# Side-chain swaps in an antibody Fv directed at a DUF371 protein

The target, an archaeal DUF371 domain-containing protein: MVHEVTITFHGHRNVRALHRSTIEVTRDEHLTTRGDCIVGVKADKACRDLNALIGDIIRDDGREVRFTILVRGMEWRFTAKGCRMLTLEDDRSIVIRKSRYVCPRTLAIMSNASAIDMPREMVKMLMDESTRGLMIIEC

The starting Fv: VH: EVQLVESGGGLVQPGGSLRLSCAASGFTFRSHYFHWVRQAPGKGLEWVASIETILGDTYYADSVKGRFTISADTSKNTAYLQMNSLRAEDTAVYYCARYNIRFRSFSQLDYWGQGTLVTVSS VL: DIQMTQSPSSLSASVGDRVTITCRASQSIDDKFAWYQQKPGKAPKLLIYSFFIQASGVPSRFSGSRSGTDFTLTISSLQPEDFATYYCQQRYGGKITFGEGTKVEIK

Modelled complex:
């Protein structure tokens, strides 16, 4: 059985999506250009919320985790892995990592993509604060 | 079994209004795009409008922008097309189609309804 | 806006013939491309998506290919049930464009 969760988020004028190893969405409303892993702000869920929804499923080494980012009709997809050590404790952010590093903000590891891999047309749309996006997680 | 059933077609005078419905069953309504595609007699397929059912984002062909409104009611598993200021060139069979936005879904309209005829005539 | 130029507009062929239908996009597109079959009085049916992937239940004689902005649907050995109109379709930025259609008729 495949479990599905959706997260809504908003763009921000300072979205750059240049980070080479992570991609992040956050409940925070503020973003500077130094946060170059952050692709969305004002998210409706963070890791703590996802813990209640898919935590038992995603705490499985090698569990495939599928991501679809949807912004104004453009779709971008990538995959990562679950991990037994995921805590999902953070109440502000969701981070997907290319590495195996786990902290309270880590949702998934060994991703085949990070923020820099997001299509530049999608990044440009997300520089507009009125733009809404979806992250669809299937695991 | 996935089903899409259109209704609300009929004969209407130019300048009139009509509301089409697309009732969906056999799948989870949210996490899909719904599209209206029309076909005038003897002509090809023309996309009209689309709605994404989670955020409610809408998209329109230039030929209908400002006159048609697509909407959805997830509690009823139904998409709608409100058509105002109808013209003779809007005469067509109107199909509802879905696009699944799940991970393995790509640019495909995998299920279509049977269509509902709209005739705009004096 | 992306235009989809489909050719030919019609063709006549015999059972067993190899049939090729082409579609050209006015600019580069990503993997948001599909082919549909429509018989008179019926809704369109998905044949091929992502350029070359057959939809469920589609016979192996239907294949798709791509070269740059040129897309091709091939029917390797035409069968009686294949006489229909064929449409290409692309999706970009939330908007959909269909080709004008190719009617395949029995000779």
């Amino acid at each position: 059985m495949v479990h599905e969760v959706t997260i809504t988020f908003h763009g921000h004028r300072n979205v750059r999506a240049l980070h080479r190893s992570t991609i992040e969405v956050t409940r925070d409303e503020h973003l500077t250009t130094r946060g170059d892993c952050i692709v969305g702000v004002k998210a409706d869920k963070a890791c703590r919320d996802l813990n209640a929804l898919i935590g038992d499923i995603i705490r499985d080494d090698g569990r495939e985790v599928r991501f679809t980012i949807l912004v104004r009709g453009m779709e971008w997809r990538f995959t990562a892995k679950g991990c037994r050590m995921l805590t999902l404790e953070d109440d502000r952010s969701i981070v997907i990592r290319k590495s195996r590093y786990v902290c309270p903000r880590t949702l998934a590891i060994m991703s085949n993509a990070s923020a820099i891999d997001m299509p530049r047309e999608m990044v440009k749309m997300l520089m507009d604060e009125s733009t809404r996006g979806l992250m669809i997680i299937e695991c | 079994e996935v089903q899409l059933v259109e209704s609300g077609g009929g004969l209407v005078q130019p300048g009139g209004s009509l509301r089409l419905s697309c009732a969906a069953s056999g799948f989870t309504f949210r996490s899909h795009y719904f599209h209206w595609v029309r076909q005038a007699p003897g002509k090809g397929l023309e996309w009209v409008a689309s709605i994404e059912t989670i955020l409610g984002d809408t998209y329109y062909a230039d030929s209908v922008k400002g006159r048609f409104t697509i909407s959805a009611d997830t509690s009823k598993n139904t998409a709608y097309l409100q058509m105002n200021s109808l013209r003779a060139e809007d005469t067509a069979v109107y199909y509802c189609a879905r696009y699944n936005i799940r991970f393995r879904s790509f640019s495909q309209l995998d299920y279509w309804g049977q269509g509902t005829l709209v005739t705009v005539s004096s | 806006d992306i235009q989809m130029t489909q050719s030919p507009s019609s063709l006549s062929a015999s059972v067993g013939d190899r049939v090729t239908i082409t579609c050209r996009a006015s600019q580069s597109i990503d993997d948001k491309f599909a082919w549909y079959q429509q018989k008179p009085g019926k809704a369109p049916k998905l044949l091929i998506y992502s350029f070359f992937i057959q939809a469920s239940g589609v016979p192996s004689r239907f294949s798709g290919s791509r070269s740059g902005t040129d897309f091709t649907l091939t029917i390797s050995s035409l069968q009686p049930e294949d006489f229909a109109t064929y449409y290409c379709q692309q999706r970009y930025g939330g908007k959909i464009t269909f080709g004008e259609g190719t009617k395949v008729e029995i000779k």

The site lay mainly on the target's strands, where hydrophobic L70, L134 and I136 sat among charged residues such as E4, R66, E75, R77, R132 and E138. The starting Fv met this surface chiefly through CDR-H2 and CDR-H3, while VL reached toward the G73 loop and helical E121.

All structures and effects described here came from prediction, and real binding may differ. Each step was compared with the parent, the best design up to that point. Numbering is sequential along each chain rather than by an antibody scheme. Binder residues are marked VH or VL, and unmarked residues belong to the target.

## VH I54T

VH I54, in CDR-H2, packed against T6 and L134. Its swap to threonine was predicted to be an improvement on the parent and was carried forward.

The threonine kept only the L134 contact. VH Y99 gained a hydrogen bond to R77, while the bonds from VH S31 to E4 and from the VH I101 backbone to R77 disappeared. A smaller, more polar residue may suit this spot, though the contacts did not clearly explain the gain.

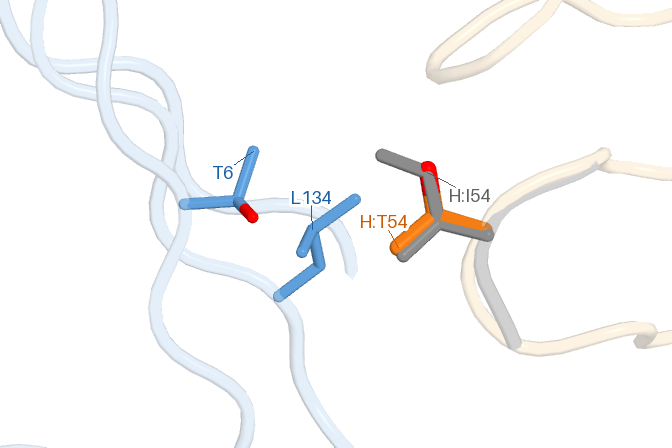
VH I54T beside target T6 and L134, with the old side chain in gray, the new one in orange and target residues in blue. Each close-up shows one of several predicted models, with close polar atoms joined by dashes; some don't hold up in repeat predictions, and the text doesn't count them.

## VH I101L with VL G93R

VH I101, in CDR-H3, rested on I136, and VL G93, in CDR-L3, only grazed R72 and G73. The double variant was predicted to engage the target more strongly and became the parent.

The leucine spanned L70, E75 and I136 and restored the backbone bond to R77, although neighbouring VH residues lost their bonds to that arginine. VL R93 formed a salt bridge with E121. Broader packing and a new charge pair were both plausible contributors, but could not be separated.

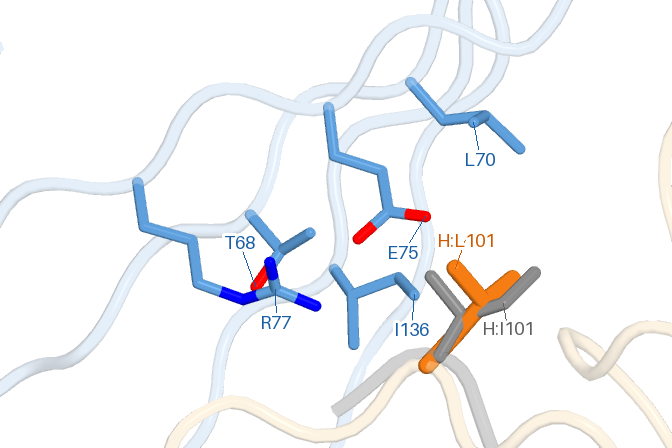
VH I101L with target T68, L70, E75, R77 and I136.

## VH D57S with VL G94L

VH D57 formed a salt bridge with R132, and VL G94 lay in marginal contact with G73. In predicted binding, the variant was severely impaired.

The serine found no stable partner, the leucine added no real packing, and VH Y59 lost its bond to the G73 backbone. Either the missing charge or the loss of a flexible glycine from CDR-L3 could have been responsible.

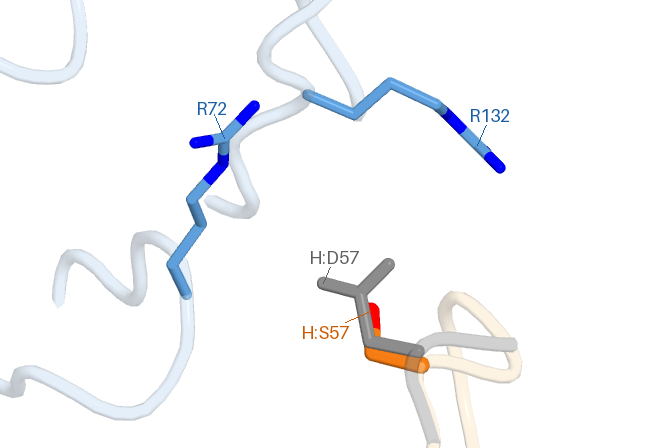
VH D57S with target R72 and R132.

## VH L55Y/F103Y

VH L55 packed on T8, R132, G133 and L134, with a backbone bond to R132. VH F103 lay across R66, F67, R77, F78 and T79, with a backbone bond to E138. The prediction called binding greatly weakened relative to the parent.

VH Y55 lost the L134 contact and traded the R132 bond for one to the G133 backbone, whereas VH Y103 kept everything except F67. The larger rearrangement was at VH 55, suggesting that a ring fitted poorly there.

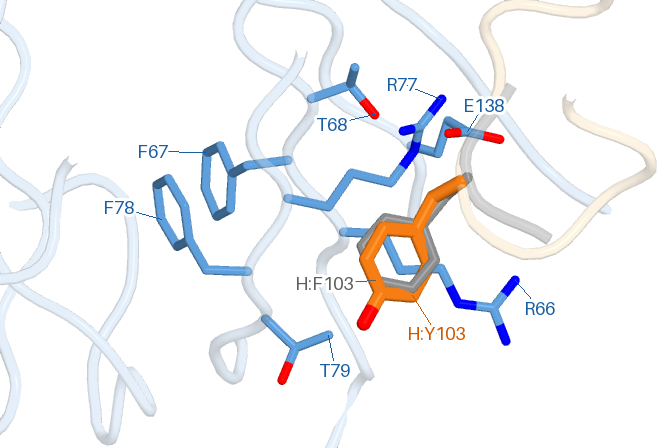
VH F103Y with target R66, F67, T68, R77, F78, T79 and E138.

## VH R102L with VL R91G/R93F

All three arginines made salt bridges: VH R102 with E4, VL R91 with E75 and VL R93 with E121. VL R91 also bonded to the G73 backbone. Against the parent, the computed outcome was a heavy loss.

VH L102 still packed on E4 and E138, VL F93 settled on M74 and M125, and VL G91 made no lasting contact. Hydrophobic packing apparently could not make up for removing three charge pairs together.

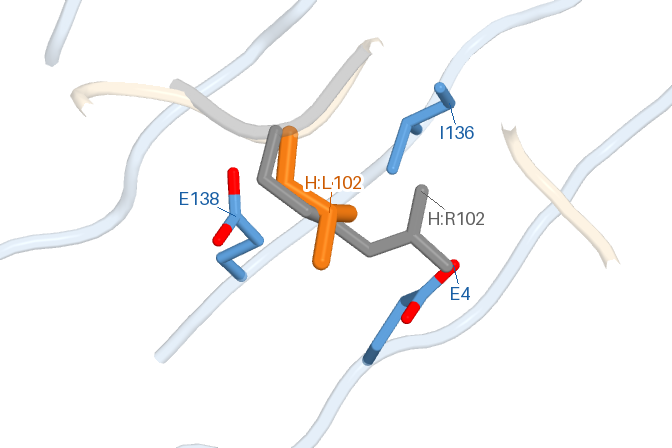
VH R102L with target E4, I136 and E138.

## VH E52V/F103T

VH E52 packed on L70, and VH F103 covered the patch between R66 and T79. The mutant was expected to bind far less avidly than the parent.

The valine still touched L70, but the threonine retained only R66 and the backbone bond to E138. A short side chain probably could not replace a flat ring lying along arginine side chains, although the valine may also have contributed.

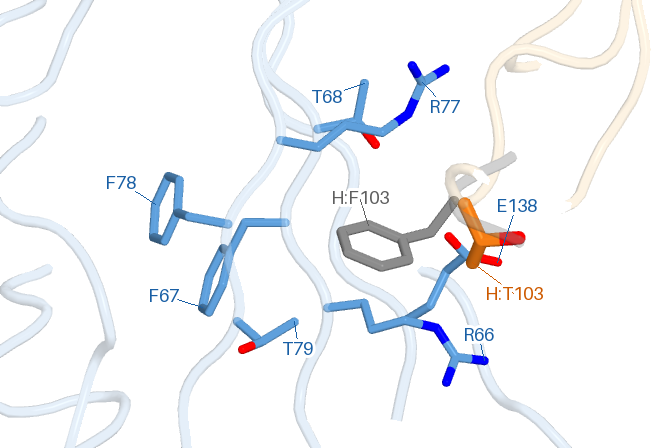
VH F103T with target R66, F67, T68, R77, F78, T79 and E138.

## VH E52N/L55E

Within CDR-H2, VH E52 touched L70 and VH L55 sat on T8 and R132 to L134. The modelled result was a steep regression from the parent.

No reliable pose emerged, so new contacts could not be assigned. Burying a carboxylate where leucine had met L134 would plausibly be costly, even with R132 nearby.

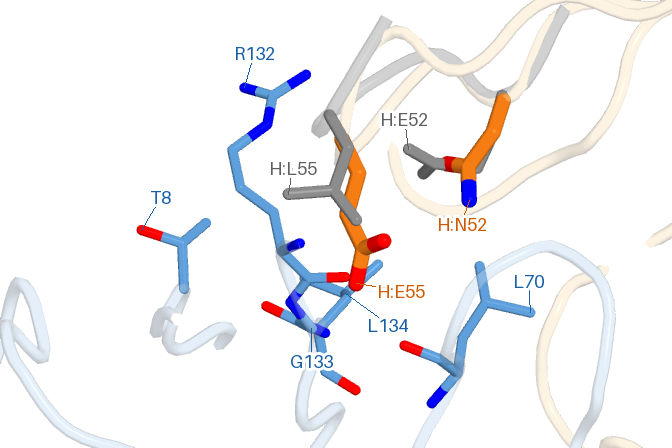
VH L55E and VH E52N laid onto the parent's pose, with target T8, L70, R132, G133 and L134.

## VH L55Y/R104K

Tyrosine again replaced the leucine over L134, this time alongside a swap of VH R104, which bridged to E64 and packed on R66 despite their like charges. The variant was predicted to engage the target much less strongly.

VH Y55 bonded to the backbones of F9 and G133 but again gave up L134 and the R132 bond. The lysine held no steady contact, so retaining the charge did not preserve the bridge. Both changes may have mattered.

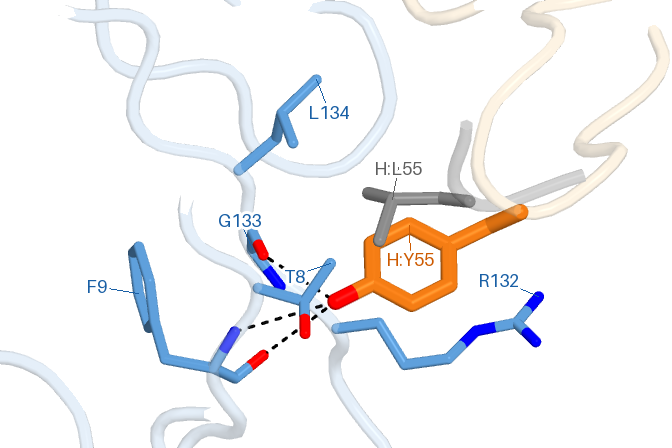
VH L55Y with target T8, F9, R132, G133 and L134.

## VH F103R with VL R91H/R93G

These swaps replaced the ring lying on R66 and R77 and the VL arginines paired with E75 and E121. As far as predicted binding went, the variant was badly impaired.

VH R103 kept only its backbone bond to E138, and both VL salt bridges vanished. A positive charge between two target arginines was probably unfavourable, but its cost could not be distinguished from that of the lost bridges.

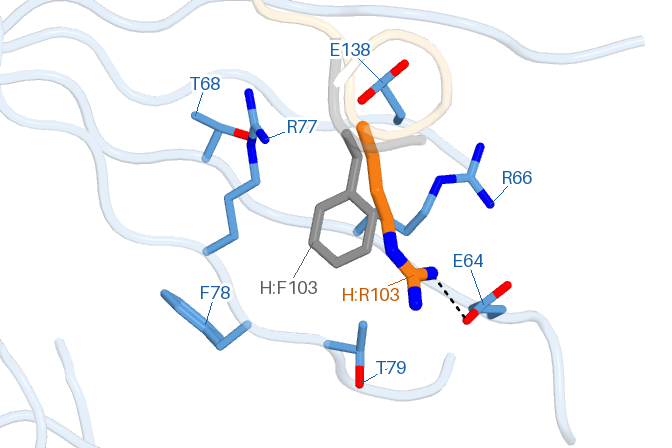
VH F103R with target E64, R66, T68, R77, F78, T79 and E138.

## VH F103L with VL D30K/D31S

VH F103 packed broadly, whereas in CDR-L1, VL D30 had no steady contact and VL D31 merely brushed G73. Computed binding was judged much weaker than the parent's.

The leucine scarcely reached R77, and the E138 backbone bond was gone. VL K30 only skimmed E121, and VL S31 found no partner. Hydrophobicity alone seemed insufficient at VH 103, though the VL charge changes remained a possible cause.

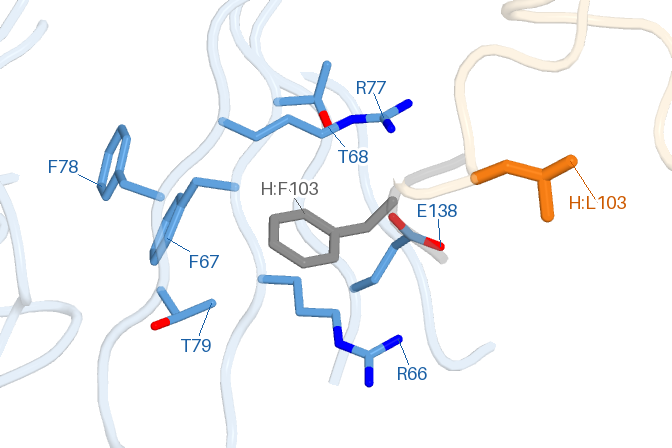
VH F103L with target R66, F67, T68, R77, F78, T79 and E138.

## VH S31N

VH S31, in CDR-H1, packed on I136. With the parent as the point of comparison, the predicted outcome for asparagine was a loss.

The new residue kept I136 and added hydrogen bonds to E4 and T6, while VH R102 and VH F103 regained backbone bonds to R77. These extra contacts did not explain the decline.

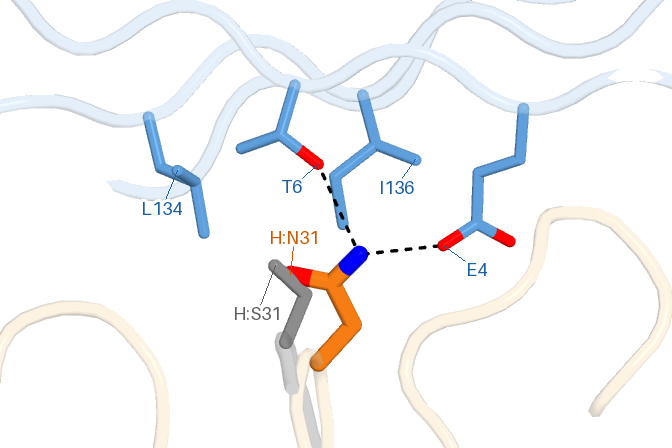
VH S31N with target E4, T6, L134 and I136.

## VH L55I with VL D30N

VH L55 reached T8, R132, G133 and L134, while VL D30 had no regular partner. The mutant was expected to bind the target much less avidly.

The isoleucine kept T8 and R132, including the backbone bond, but lost G133 and L134. VL N30 stayed out of contact. Like tyrosine, isoleucine missed L134, suggesting that leucine's particular shape mattered.

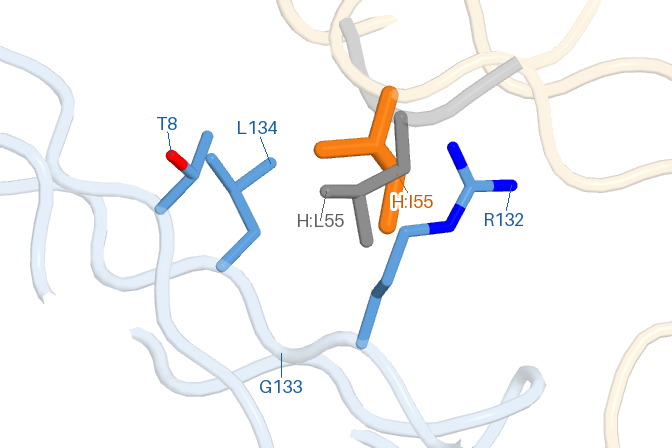
VH L55I with target T8, R132, G133 and L134.

## VH H32N/F106P/S107R

None of these residues, one in CDR-H1 and two in CDR-H3, touched the target steadily. The triple swap was computed to be an improvement and became the new parent.

Only VH R107 made contact, packing on R77 despite the like charge. VH R102 stopped packing on E4, and the bridge from VH D57 to R132 disappeared, so that bridge was apparently dispensable. Arginine stacking or a proline-stiffened loop might have helped, but no swap was tested alone.

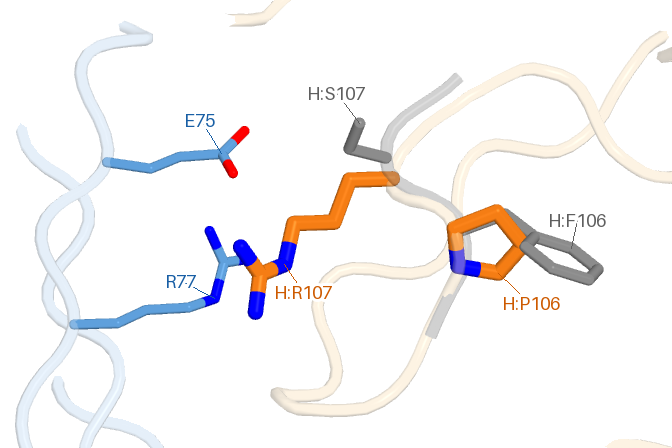
VH S107R and VH F106P with target E75 and R77.

## VH Y59L

VH Y59, in CDR-H2, hydrogen-bonded to the G73 backbone. The leucine variant was predicted to engage the target less strongly than the parent.

Leucine, shorter and lacking a hydroxyl, made no stable contact, and VL R93 lost its packing on M74. The tyrosine probably helped to hold this target loop in place.

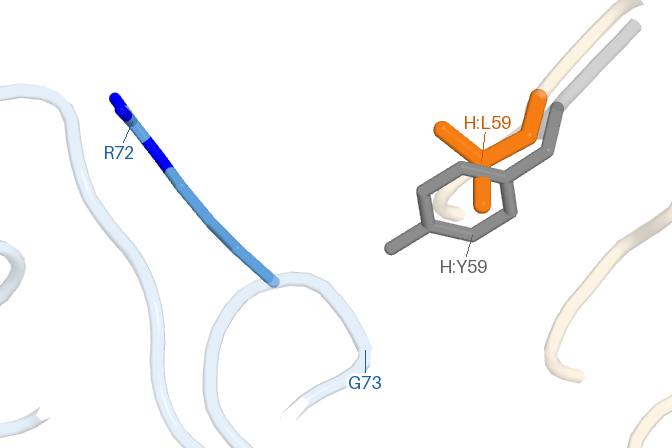
VH Y59L with target R72 and G73.

## VH F103Y

In this parent, VH F103 packed on R66, R77 and T79 and bonded to E138 through its backbone. With tyrosine alone swapped in, predicted binding was essentially unchanged, and the parent was retained.

Every one of those contacts survived, so the patch appeared to accept either ring. This pointed to VH L55Y as the likelier cause of the earlier VH L55Y/F103Y loss, although the parents differed.

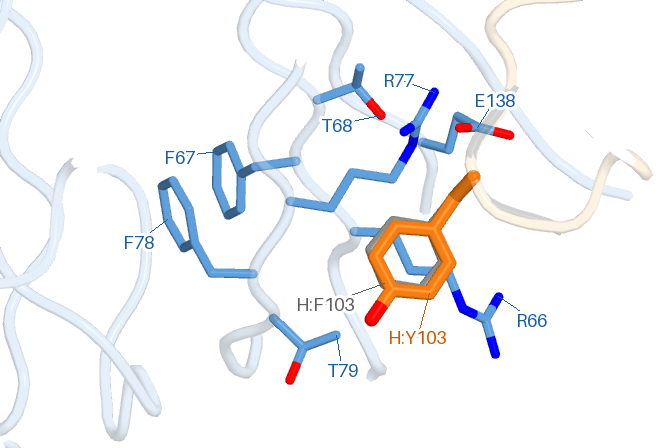
VH F103Y with target R66, F67, T68, R77, F78, T79 and E138.

## What the predictions favoured

The best design carried VH H32N/I54T/I101L/F106P/S107R and VL G93R. It had a confidently modelled interface and was predicted to bind far better than the starting Fv.

Its sequence: VH: EVQLVESGGGLVQPGGSLRLSCAASGFTFRSNYFHWVRQAPGKGLEWVASIETTLGDTYYADSVKGRFTISADTSKNTAYLQMNSLRAEDTAVYYCARYNLRFRSPRQLDYWGQGTLVTVSS VL: DIQMTQSPSSLSASVGDRVTITCRASQSIDDKFAWYQQKPGKAPKLLIYSFFIQASGVPSRFSGSRSGTDFTLTISSLQPEDFATYYCQQRYRGKITFGEGTKVEIK

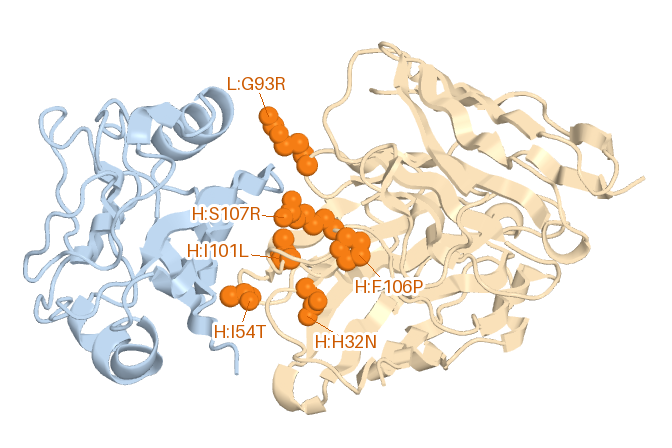
The whole final complex, with the target in pale blue, the binder in pale orange and side chains that differ from the start as orange spheres.

The predictions favoured close-fitting side chains at the core: leucine at VH 55 against L134, leucine at VH 101 across L70 and I136, and phenylalanine or tyrosine at VH 103 over R66, R77 and T79. Threonine was preferred to isoleucine at VH 54, and tyrosine to leucine at VH 59, where it bonded to G73. Around this core, the best design paired arginines with glutamates: VH R102 with E4, VH R104 with E64, VL R91 with E75 and VL R93 with E121.

The predictions disfavoured bulky, β-branched or acidic residues at VH 55, threonine, leucine or arginine at VH 103, and removal of those salt-bridging arginines, although this evidence came from combined swaps. Asparagine at VH 31 was also worth avoiding, since its extra hydrogen bonds came with weaker predicted binding.